# Mutating a minibinder against a Mei2-like RNA recognition motif

The target comes from a Mei2-like C-terminal RNA recognition motif domain-containing protein of Rhodocollybia butyracea: MLRNIPFHLKMENIKALIWEACPERIDFIYLPLHNQHLGRNAGYAIVNFITTNDLAQFYAIKNGHAWSGTAVADKVVEIVYAHCQGKTGLVHKFFVNPKHSIRHLPEEYRPCIFHSEGPLAGKPETIDEAVLKIVPGPDRPVSK

The starting design is an 81-residue minibinder: SIYESPEENLIVNVRTMTVRGKILIPYDIIVNGKPAPPIIDELYGPMLNPKGLLDKLSRKQRRALRRIIREARREARRAQQ

A model of the two together, with the target as the first chain:
């Protein structure tokens, strides 16, 4: 989780900051927006890095540094662990679990998902693609 | 390096990396057969520590992990010389 985000930053600003350190190395990003304030974010973002080394690289370069894309120079990037960890858990929480699902919201209010592996790693992934990859334990039929 | 503690059901994969002159030691941790959030240890700086996850470790598991971290840091310092 990224904390201490200036209120006026948008998803594209947060993605650009991450890409400066490790381009195409995240598979999930969610920047919650405040319902009562036009275009303001909630001050934090949920981010999942594809590998531990990608997280370490981002941490080394950005943790404790000023946010880019803003005149508010007194806020610094703060990296902490979120309660929910890993792409599978995040996709399930926000797109499958009826208690927390935000799939019904407009696109700008939803997380962005990227492929975790293969030739498309770091490239955009659809909600349907990501949800289909959530396979229960080995006793479940895969397809047919 | 891979550290195994079968009695504590703990596996830790340790690597050393250099990023813009900083020495980082990421720890990939498997606890009770399941991946845990990693630890990112900057040798001469702050540590990203999954504090809420560590509360879920047993006392034996925490002790073993602390010992592994201490050893990995010692090895990283030696490699600088």
């Amino acid at each position: 989780m990224l904390r201490n985000i200036p209120f006026h930053l948008k998803m594209e600003n947060i993605k650009a900051l991450i890409w400066e350190a490790c381009p195409e190395r995240i598979d999930f990003i969610y920047l919650p927006l405040h319902n009562q304030h036009l275009g303001r974010n909630a001050g934090y973002a949920i981010v999942n890095f594809i590998t531990t080394n990608d997280l370490a690289q981002f941490y080394a370069i950005k943790n404790g540094h000023a946010w880019s894309g803003t005149a508010v120079a007194d806020k610094v990037v703060e990296i902490v662990y979120a309660h929910c960890q890993g792409k599978t858990g995040l996709v399930h929480k926000f797109f499958v679990n009826p208690k927390h699902s935000i799939r019904h919201l407009p696109e700008e209010y939803r997380p962005c998902i990227f492929h975790s592996e293969g030739p498309l790693a770091g490239k955009p992934e659809t909600i349907d693609e990501a949800v289909l990859k959530i396979v229960p334990g080995p006793d479940r039929p895969v397809s047919k | 390096s891979i550290y195994e503690s079968p009695e504590e059901n703990l596996i830790v994969n340790v690597r050393t990396m250099t990023v813009r002159g900083k020495i980082l030691i990421p720890y990939d941790i498997i606890v009770n057969g399941k991946p845990a959030p990693p630890i990112i240890d900057e040798l001469y700086g702050p540590m990203l520590n999954p504090k809420g996850l560590l509360d879920k470790l047993s006392r034996k598991q925490r002790r073993a992990l602390r010992r592994i971290i201490r050893e990995a840091r010692r090895e990283a310092r030696r490699a600088q010389q």

The target site centres on a helical face carrying T52, N53, L55, A56, Q57, Y59, A60 and I61, alongside strand residues I79 and V80 and loop residue Y81. All structures and outcomes here are computed, and none is measured.

Mutated residues belong to the binder, and their partners to the target. Each variant is built on and compared with the current lead, initially the starting design.

## P37N

Problem: Binder loop residue P37 rests against target Y81 and Q85. What does asparagine do here?

Solution: The modelled interaction is essentially unchanged, and the lead stays. N37 keeps both contacts, suggesting that the proline ring is dispensable.

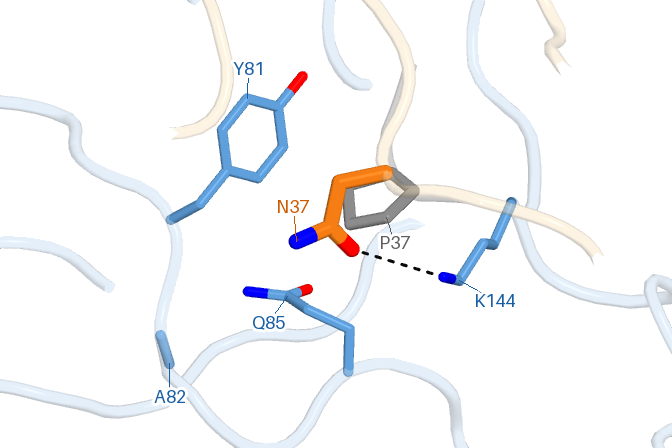
P37N beside target Y81 and Q85, with the old side chain gray, the new one orange and target residues blue. Here and below, any dashes link polar atoms that lie close in one sampled model; some don't hold up in repeat predictions, and the text doesn't count them.

## L24I

Problem: L24, on binder strand 3, lies against target A60. Does moving its branch point matter?

Solution: The modelled interaction gets stronger, and L24I is carried forward. I24 still meets A60, while binder L48 gains V80 and binder V19 loses Q57. Beta-branched residues suit strands, so isoleucine may steady the binding face.

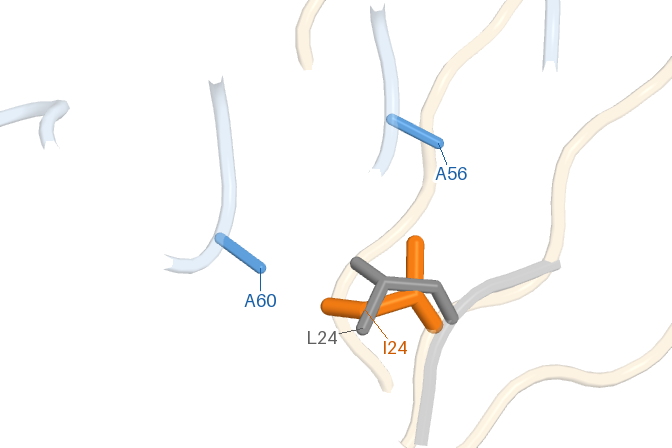
L24I with target A56 and A60.

## I39T + I40S

Problem: On strand 4, I39 has no lasting partner, while I40 covers target L55, A56 and Y59. How do two small polar replacements fare?

Solution: The modelled interaction becomes far weaker, with no reliable placement of the binder. Losing I40's hydrophobic bulk is the likelier cause, though the mutations are not separated.

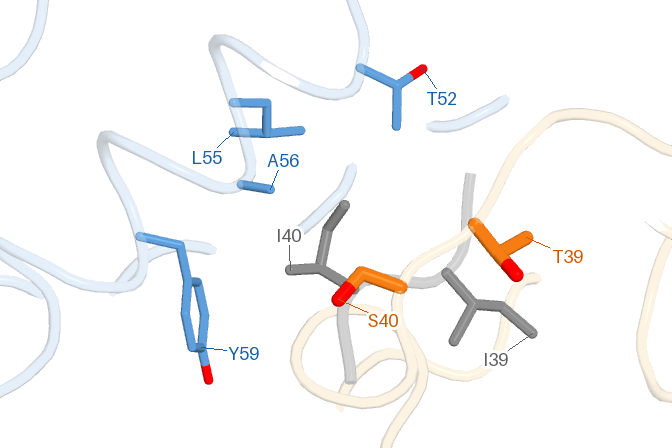
I39T + I40S near target L55, A56 and Y59.

## R15H + L48H

Problem: R15, on strand 2, hydrogen-bonds to target N53. L48, on strand 5, nestles among L55, Y59, I79, V80 and Y81. What do two histidines bring?

Solution: They give a much weaker modelled interaction. H15 only grazes N53. H48 keeps Y59 and Y81 and bonds to the I79 backbone, but loses L55 and V80. One polar bond probably cannot repay these losses.

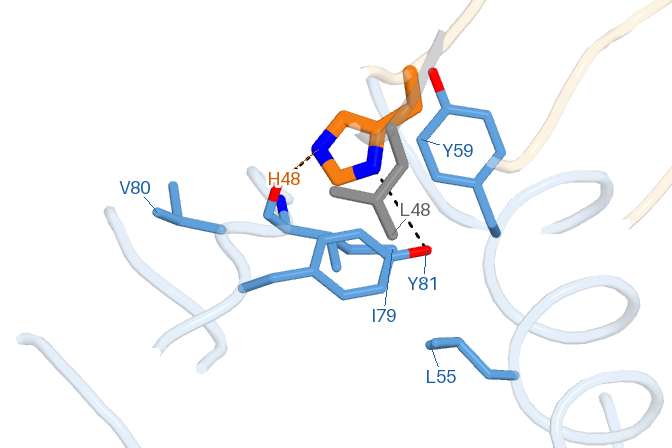
L48H with target L55, Y59, I79, V80 and Y81.

## K22Q + L48F

Problem: K22, on strand 3, hydrogen-bonds to the target's A60 backbone, and L48 occupies its hydrophobic patch. What follows from glutamine and phenylalanine?

Solution: The modelled interaction weakens sharply. Q22 has no lasting contact, F48 misses L55, and binder M17 and I40 lose A56 and Y59 respectively. The missing bond, a poorly fitting ring or both could be responsible.

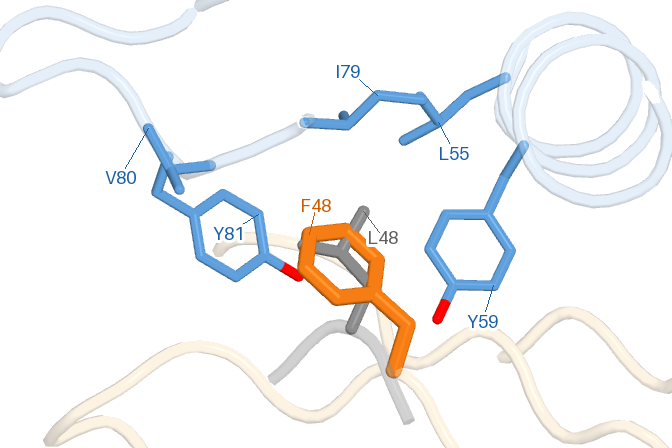
L48F with target L55, Y59, I79, V80 and Y81.

## R15V + I40R

Problem: R15 bonds to target N53, and I40 sits on L55, A56 and Y59. What happens with valine at 15 and arginine at 40?

Solution: The modelled interaction is far weaker, and the binder's position becomes uncertain. Valine cannot make the side-chain hydrogen bond, and arginine would bring charge onto a nonpolar surface. Either may contribute.

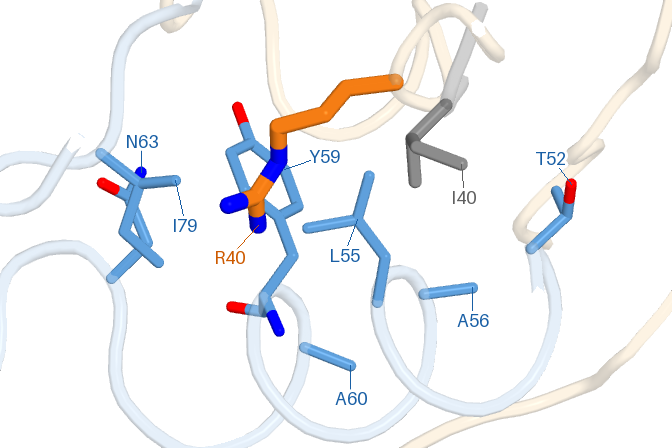
I40R laid onto the lead's pose, near target L55, A56 and Y59.

## M47E + P50F

Problem: M47, on strand 5, brushes target Y59, and loop residue P50 leans on Y81. How do an acid and an aromatic ring compare?

Solution: A large weakening of the modelled interaction follows. Neither new residue holds a contact, and the binder shifts. Binder P38 loses its backbone bond to Y81, and L48 leaves L55. Proline may have been shaping this loop.

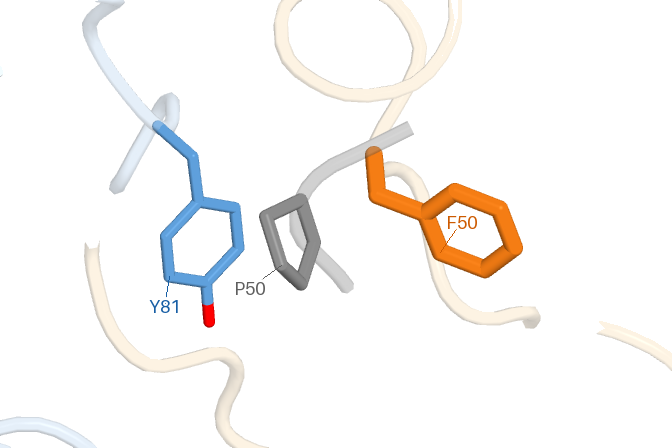
P50F with target Y81.

## P38W + P46F

Problem: Loop residue P38 touches target T52 and bonds through its backbone to Y81. P46, on strand 5, skims Y59 and N63. What do large aromatics do here?

Solution: The modelled interaction gets much weaker, leaving no dependable pose. Crowding or lost backbone rigidity could explain it, at either position.

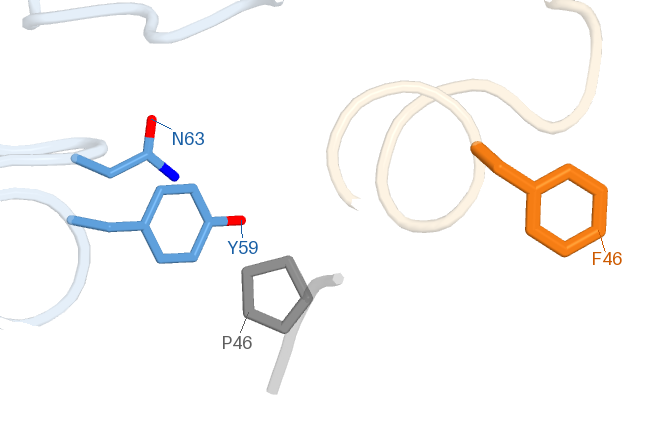
P46F laid onto the lead's pose, with target Y59 and N63.

## R20L + L48N

Problem: Loop residue R20 lies against target I61, and L48 spans the patch from L55 to Y81. How do leucine and asparagine perform?

Solution: This pair greatly weakens the modelled interaction. L20 retains I61, but N48 makes only a glancing contact with Y81. That points to the short, polar asparagine, although it is not tested alone.

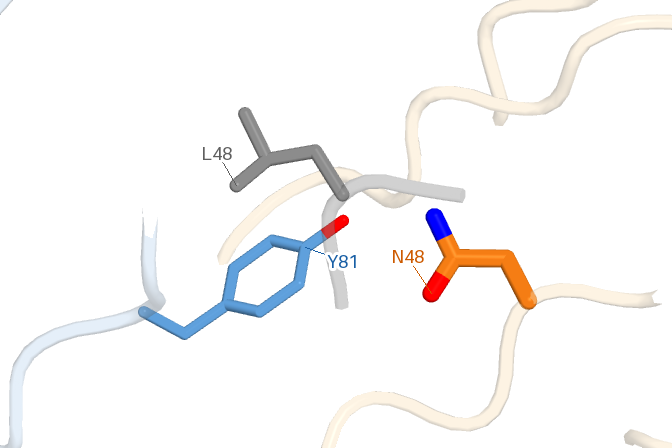
L48N and target Y81, with the earlier binder laid onto the new pose.

## I40Y

Problem: I40 contacts target L55, A56 and Y59. What does a lone change to tyrosine do?

Solution: The modelled interaction is far weaker, and no trustworthy pose emerges. This time position 40 alone is responsible. The space probably suits a compact aliphatic group better than a long ring with a hydroxyl.

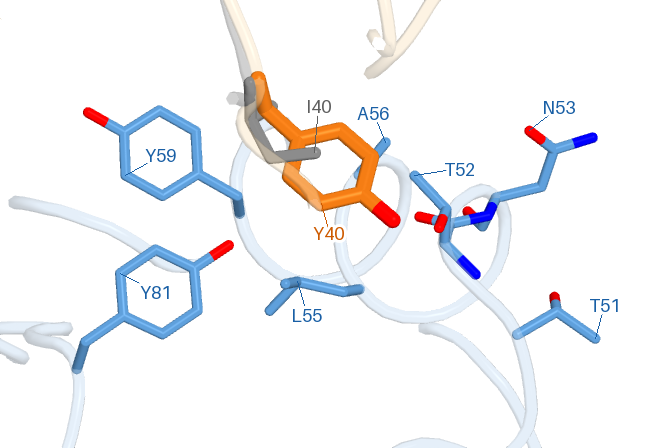
I40Y laid onto the lead's pose, near target T52, L55, A56 and Y59.

## D28E + E42I

Problem: D28, on strand 3, touches and hydrogen-bonds to target T52. E42, on strand 4, has no stable partner. What comes of lengthening one acid and making the other hydrophobic?

Solution: A stronger modelled interaction makes this the current lead. E28 preserves the T52 contacts, I42 settles against Y59 and A60, and binder P46 now engages Y59. The added nonpolar contact plausibly explains the gain, though neither mutation is isolated.

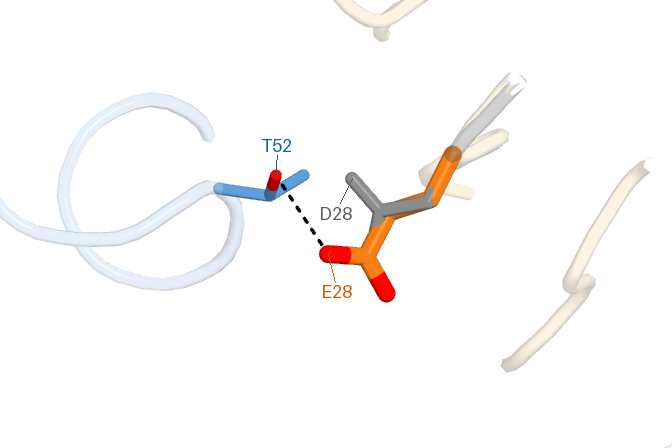
D28E with target T52.

## I24Y + P46Y

Problem: I24 rests on target A60, and P46 on Y59. How does the interface respond to two tyrosines?

Solution: Its modelled interaction weakens markedly. Y24 keeps A60 and Y46 hydrogen-bonds to Y59, but binder K22 and E28 lose their bonds to A60 and T52. The rings may displace their neighbours, at a cost that new contacts elsewhere do not cover.

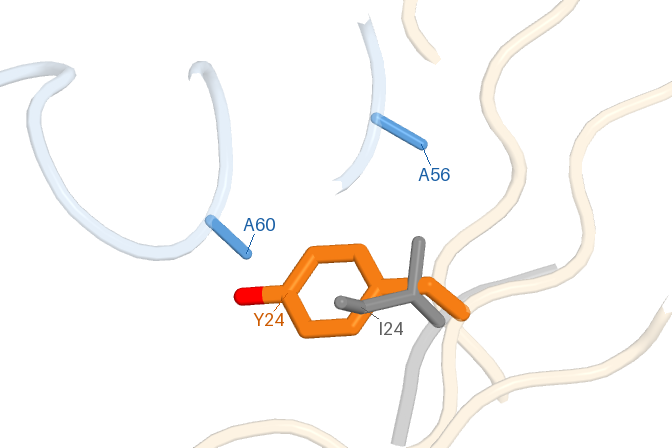
I24Y with target A56 and A60.

## I40Y on the lead carrying I42

Problem: I40 still meets target L55, A56 and Y59. How does tyrosine fare with I42 nearby?

Solution: Again the modelled interaction is much weaker and the placement unreliable. The extra contact from I42 apparently cannot offset an ill-fitting ring.

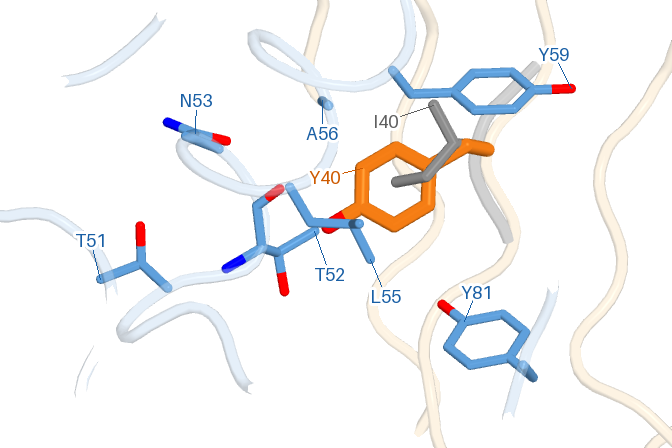
I40Y laid onto the lead's pose, near target L55, A56, Y59 and Y81.

## I40T

Problem: Threonine is beta-branched like isoleucine, but smaller and polar. What happens when it replaces I40 against target L55, A56 and Y59?

Solution: The modelled interaction becomes far weaker. In a shifted pose, T40 hydrogen-bonds to T52 and the N53 backbone and keeps A56, but abandons L55 and Y59. Branching alone seems insufficient without nonpolar bulk.

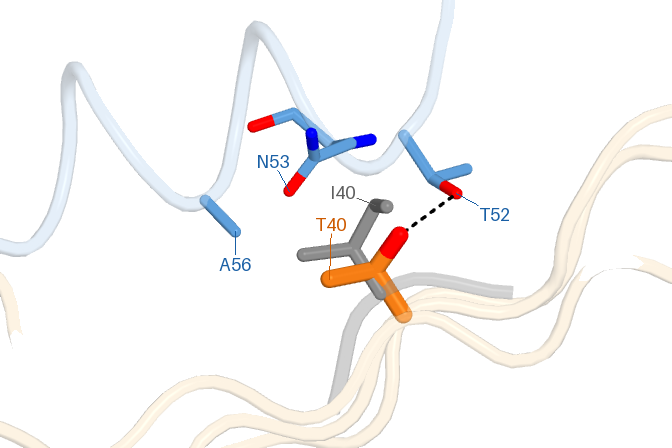
I40T with target T52, N53 and A56, the earlier binder laid onto the new pose.

## P26I + N49A

Problem: P26, on strand 3, lightly brushes target T52, N53 and A56, while loop residue N49 grazes Y81. What do isoleucine and alanine change?

Solution: The modelled interaction strengthens, and both mutations join the lead. I26 sits against T52, while A49 remains marginal. Binder I24 gains A56 and the M47 backbone bonds to Y59, although binder E28 loses T52 and M17 loses A56. Replacing proline may regularize the strand, but N49A could also contribute.

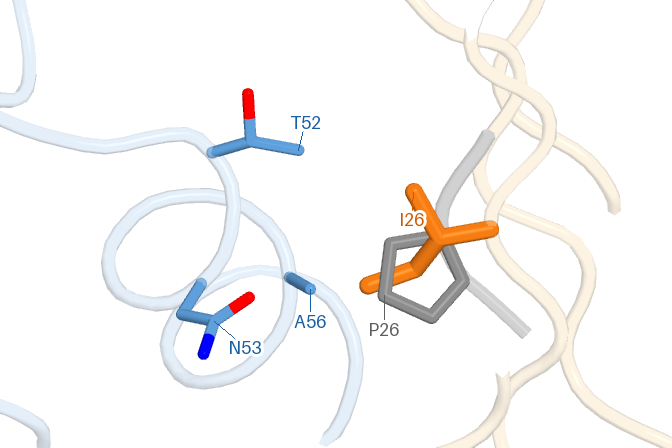
P26I with target T52, N53 and A56.

## I42Y + L48M

Problem: I42 covers target Y59 and A60, and L48 holds its usual patch. What is the effect of tyrosine and methionine?

Solution: The result is a much weaker modelled interaction. M48 keeps all of leucine's partners, but Y42 loses A60, and the backbone bond to Y59 moves from binder M47 to P46. Ring bulk or methionine's flexibility may be costly, though the contacts leave the size of the drop unexplained.

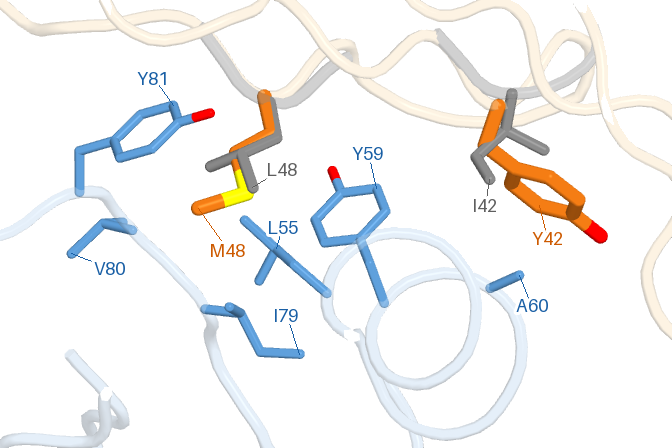
I42Y + L48M with target L55, Y59, A60, I79, V80 and Y81.

## V19S + I42V

Problem: V19, on strand 2, touches target Q57, A60 and I61, and I42 meets Y59 and A60. What happens when both shrink?

Solution: The modelled interaction holds about level, so the lead is retained. S19 makes only faint contact, while V42 keeps both partners. A new salt bridge between binder R20 and target E20 may compensate.

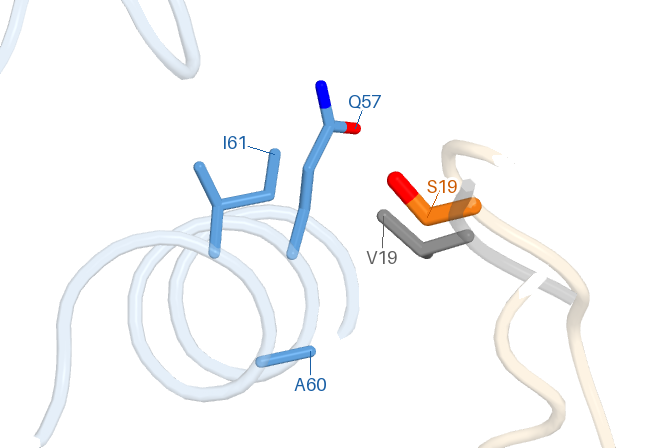
V19S with target Q57, A60 and I61.

## R20K + I42L

Problem: R20 contacts target I61, and I42 contacts Y59 and A60. Do lysine and leucine make a difference?

Solution: Little changes in the modelled interaction, and neither mutation is kept. Both residues preserve their partners, although binder K22 loses its A60 bond and I24 and P46 shed contacts. Similar chemistry probably suffices at both positions.

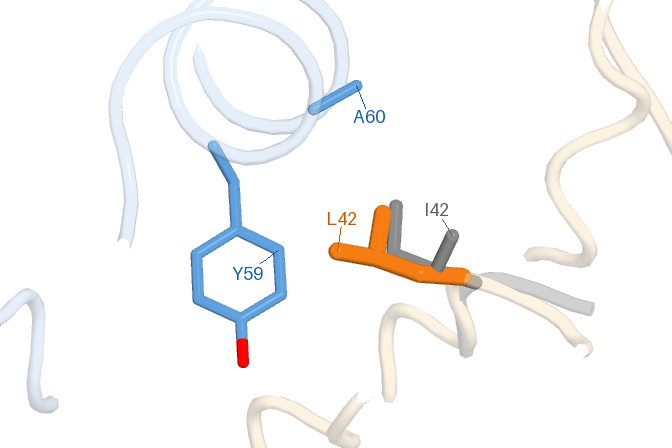
I42L with target Y59 and A60.

## I26L + P37V

Problem: I26 lies on target T52, and P37 on Y81. How do leucine and valine compare?

Solution: The modelled interaction stays about the same, as the lead does. L26 keeps T52, and V37 touches Y81 and Q85. Both positions appear to tolerate modest changes of shape.

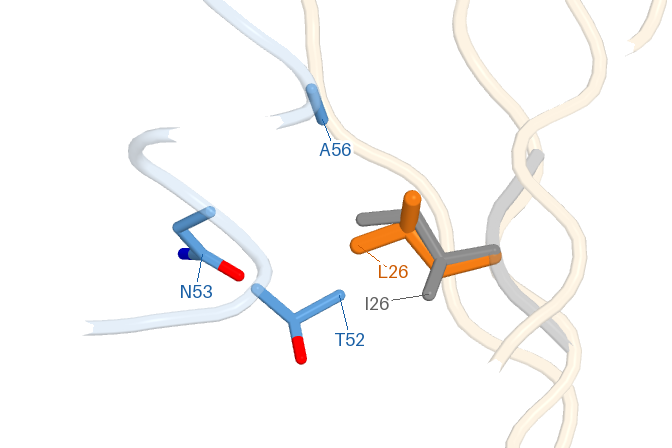
I26L with target T52, N53 and A56.

## What this target wants from a binder

The best design carries L24I + P26I + D28E + E42I + N49A. Its modelled interaction is far stronger than at the start, with a confidently predicted interface.

Final sequence: SIYESPEENLIVNVRTMTVRGKIIIIYEIIVNGKPAPPIIDILYGPMLAPKGLLDKLSRKQRRALRRIIREARREARRAQQ

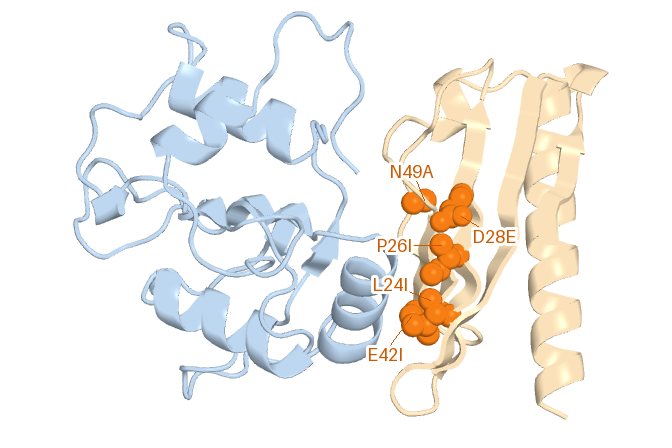
The final complex, with the target pale blue, the binder pale orange and side chains that differ from the start as orange spheres.

The predictions favor medium-sized aliphatic side chains across the target's helical face. Binder I40, over L55 and A56, has the clearest case, since both smaller polar and larger aromatic replacements are costly on their own. L48 links L55 and Y59 to I79, V80 and Y81. Every variant replacing it fares far worse, though always with a second mutation.

Around these, the predictions favor isoleucine at 24 over target A56 and A60, isoleucine or leucine at 26 against T52, and isoleucine, valine or leucine at 42 against Y59 and A60. They also support keeping binder R15 and K22, which bond to target N53 and the A60 backbone, and prolines 38, 46 and 50, although that evidence comes from paired mutations. Position 37 is permissive.

The main things to avoid are polar groups at 40 or 48 and added aromatic bulk, which appears only in variants with much weaker predicted binding. New hydrogen bonds do not make up for lost hydrophobic contact at these two positions.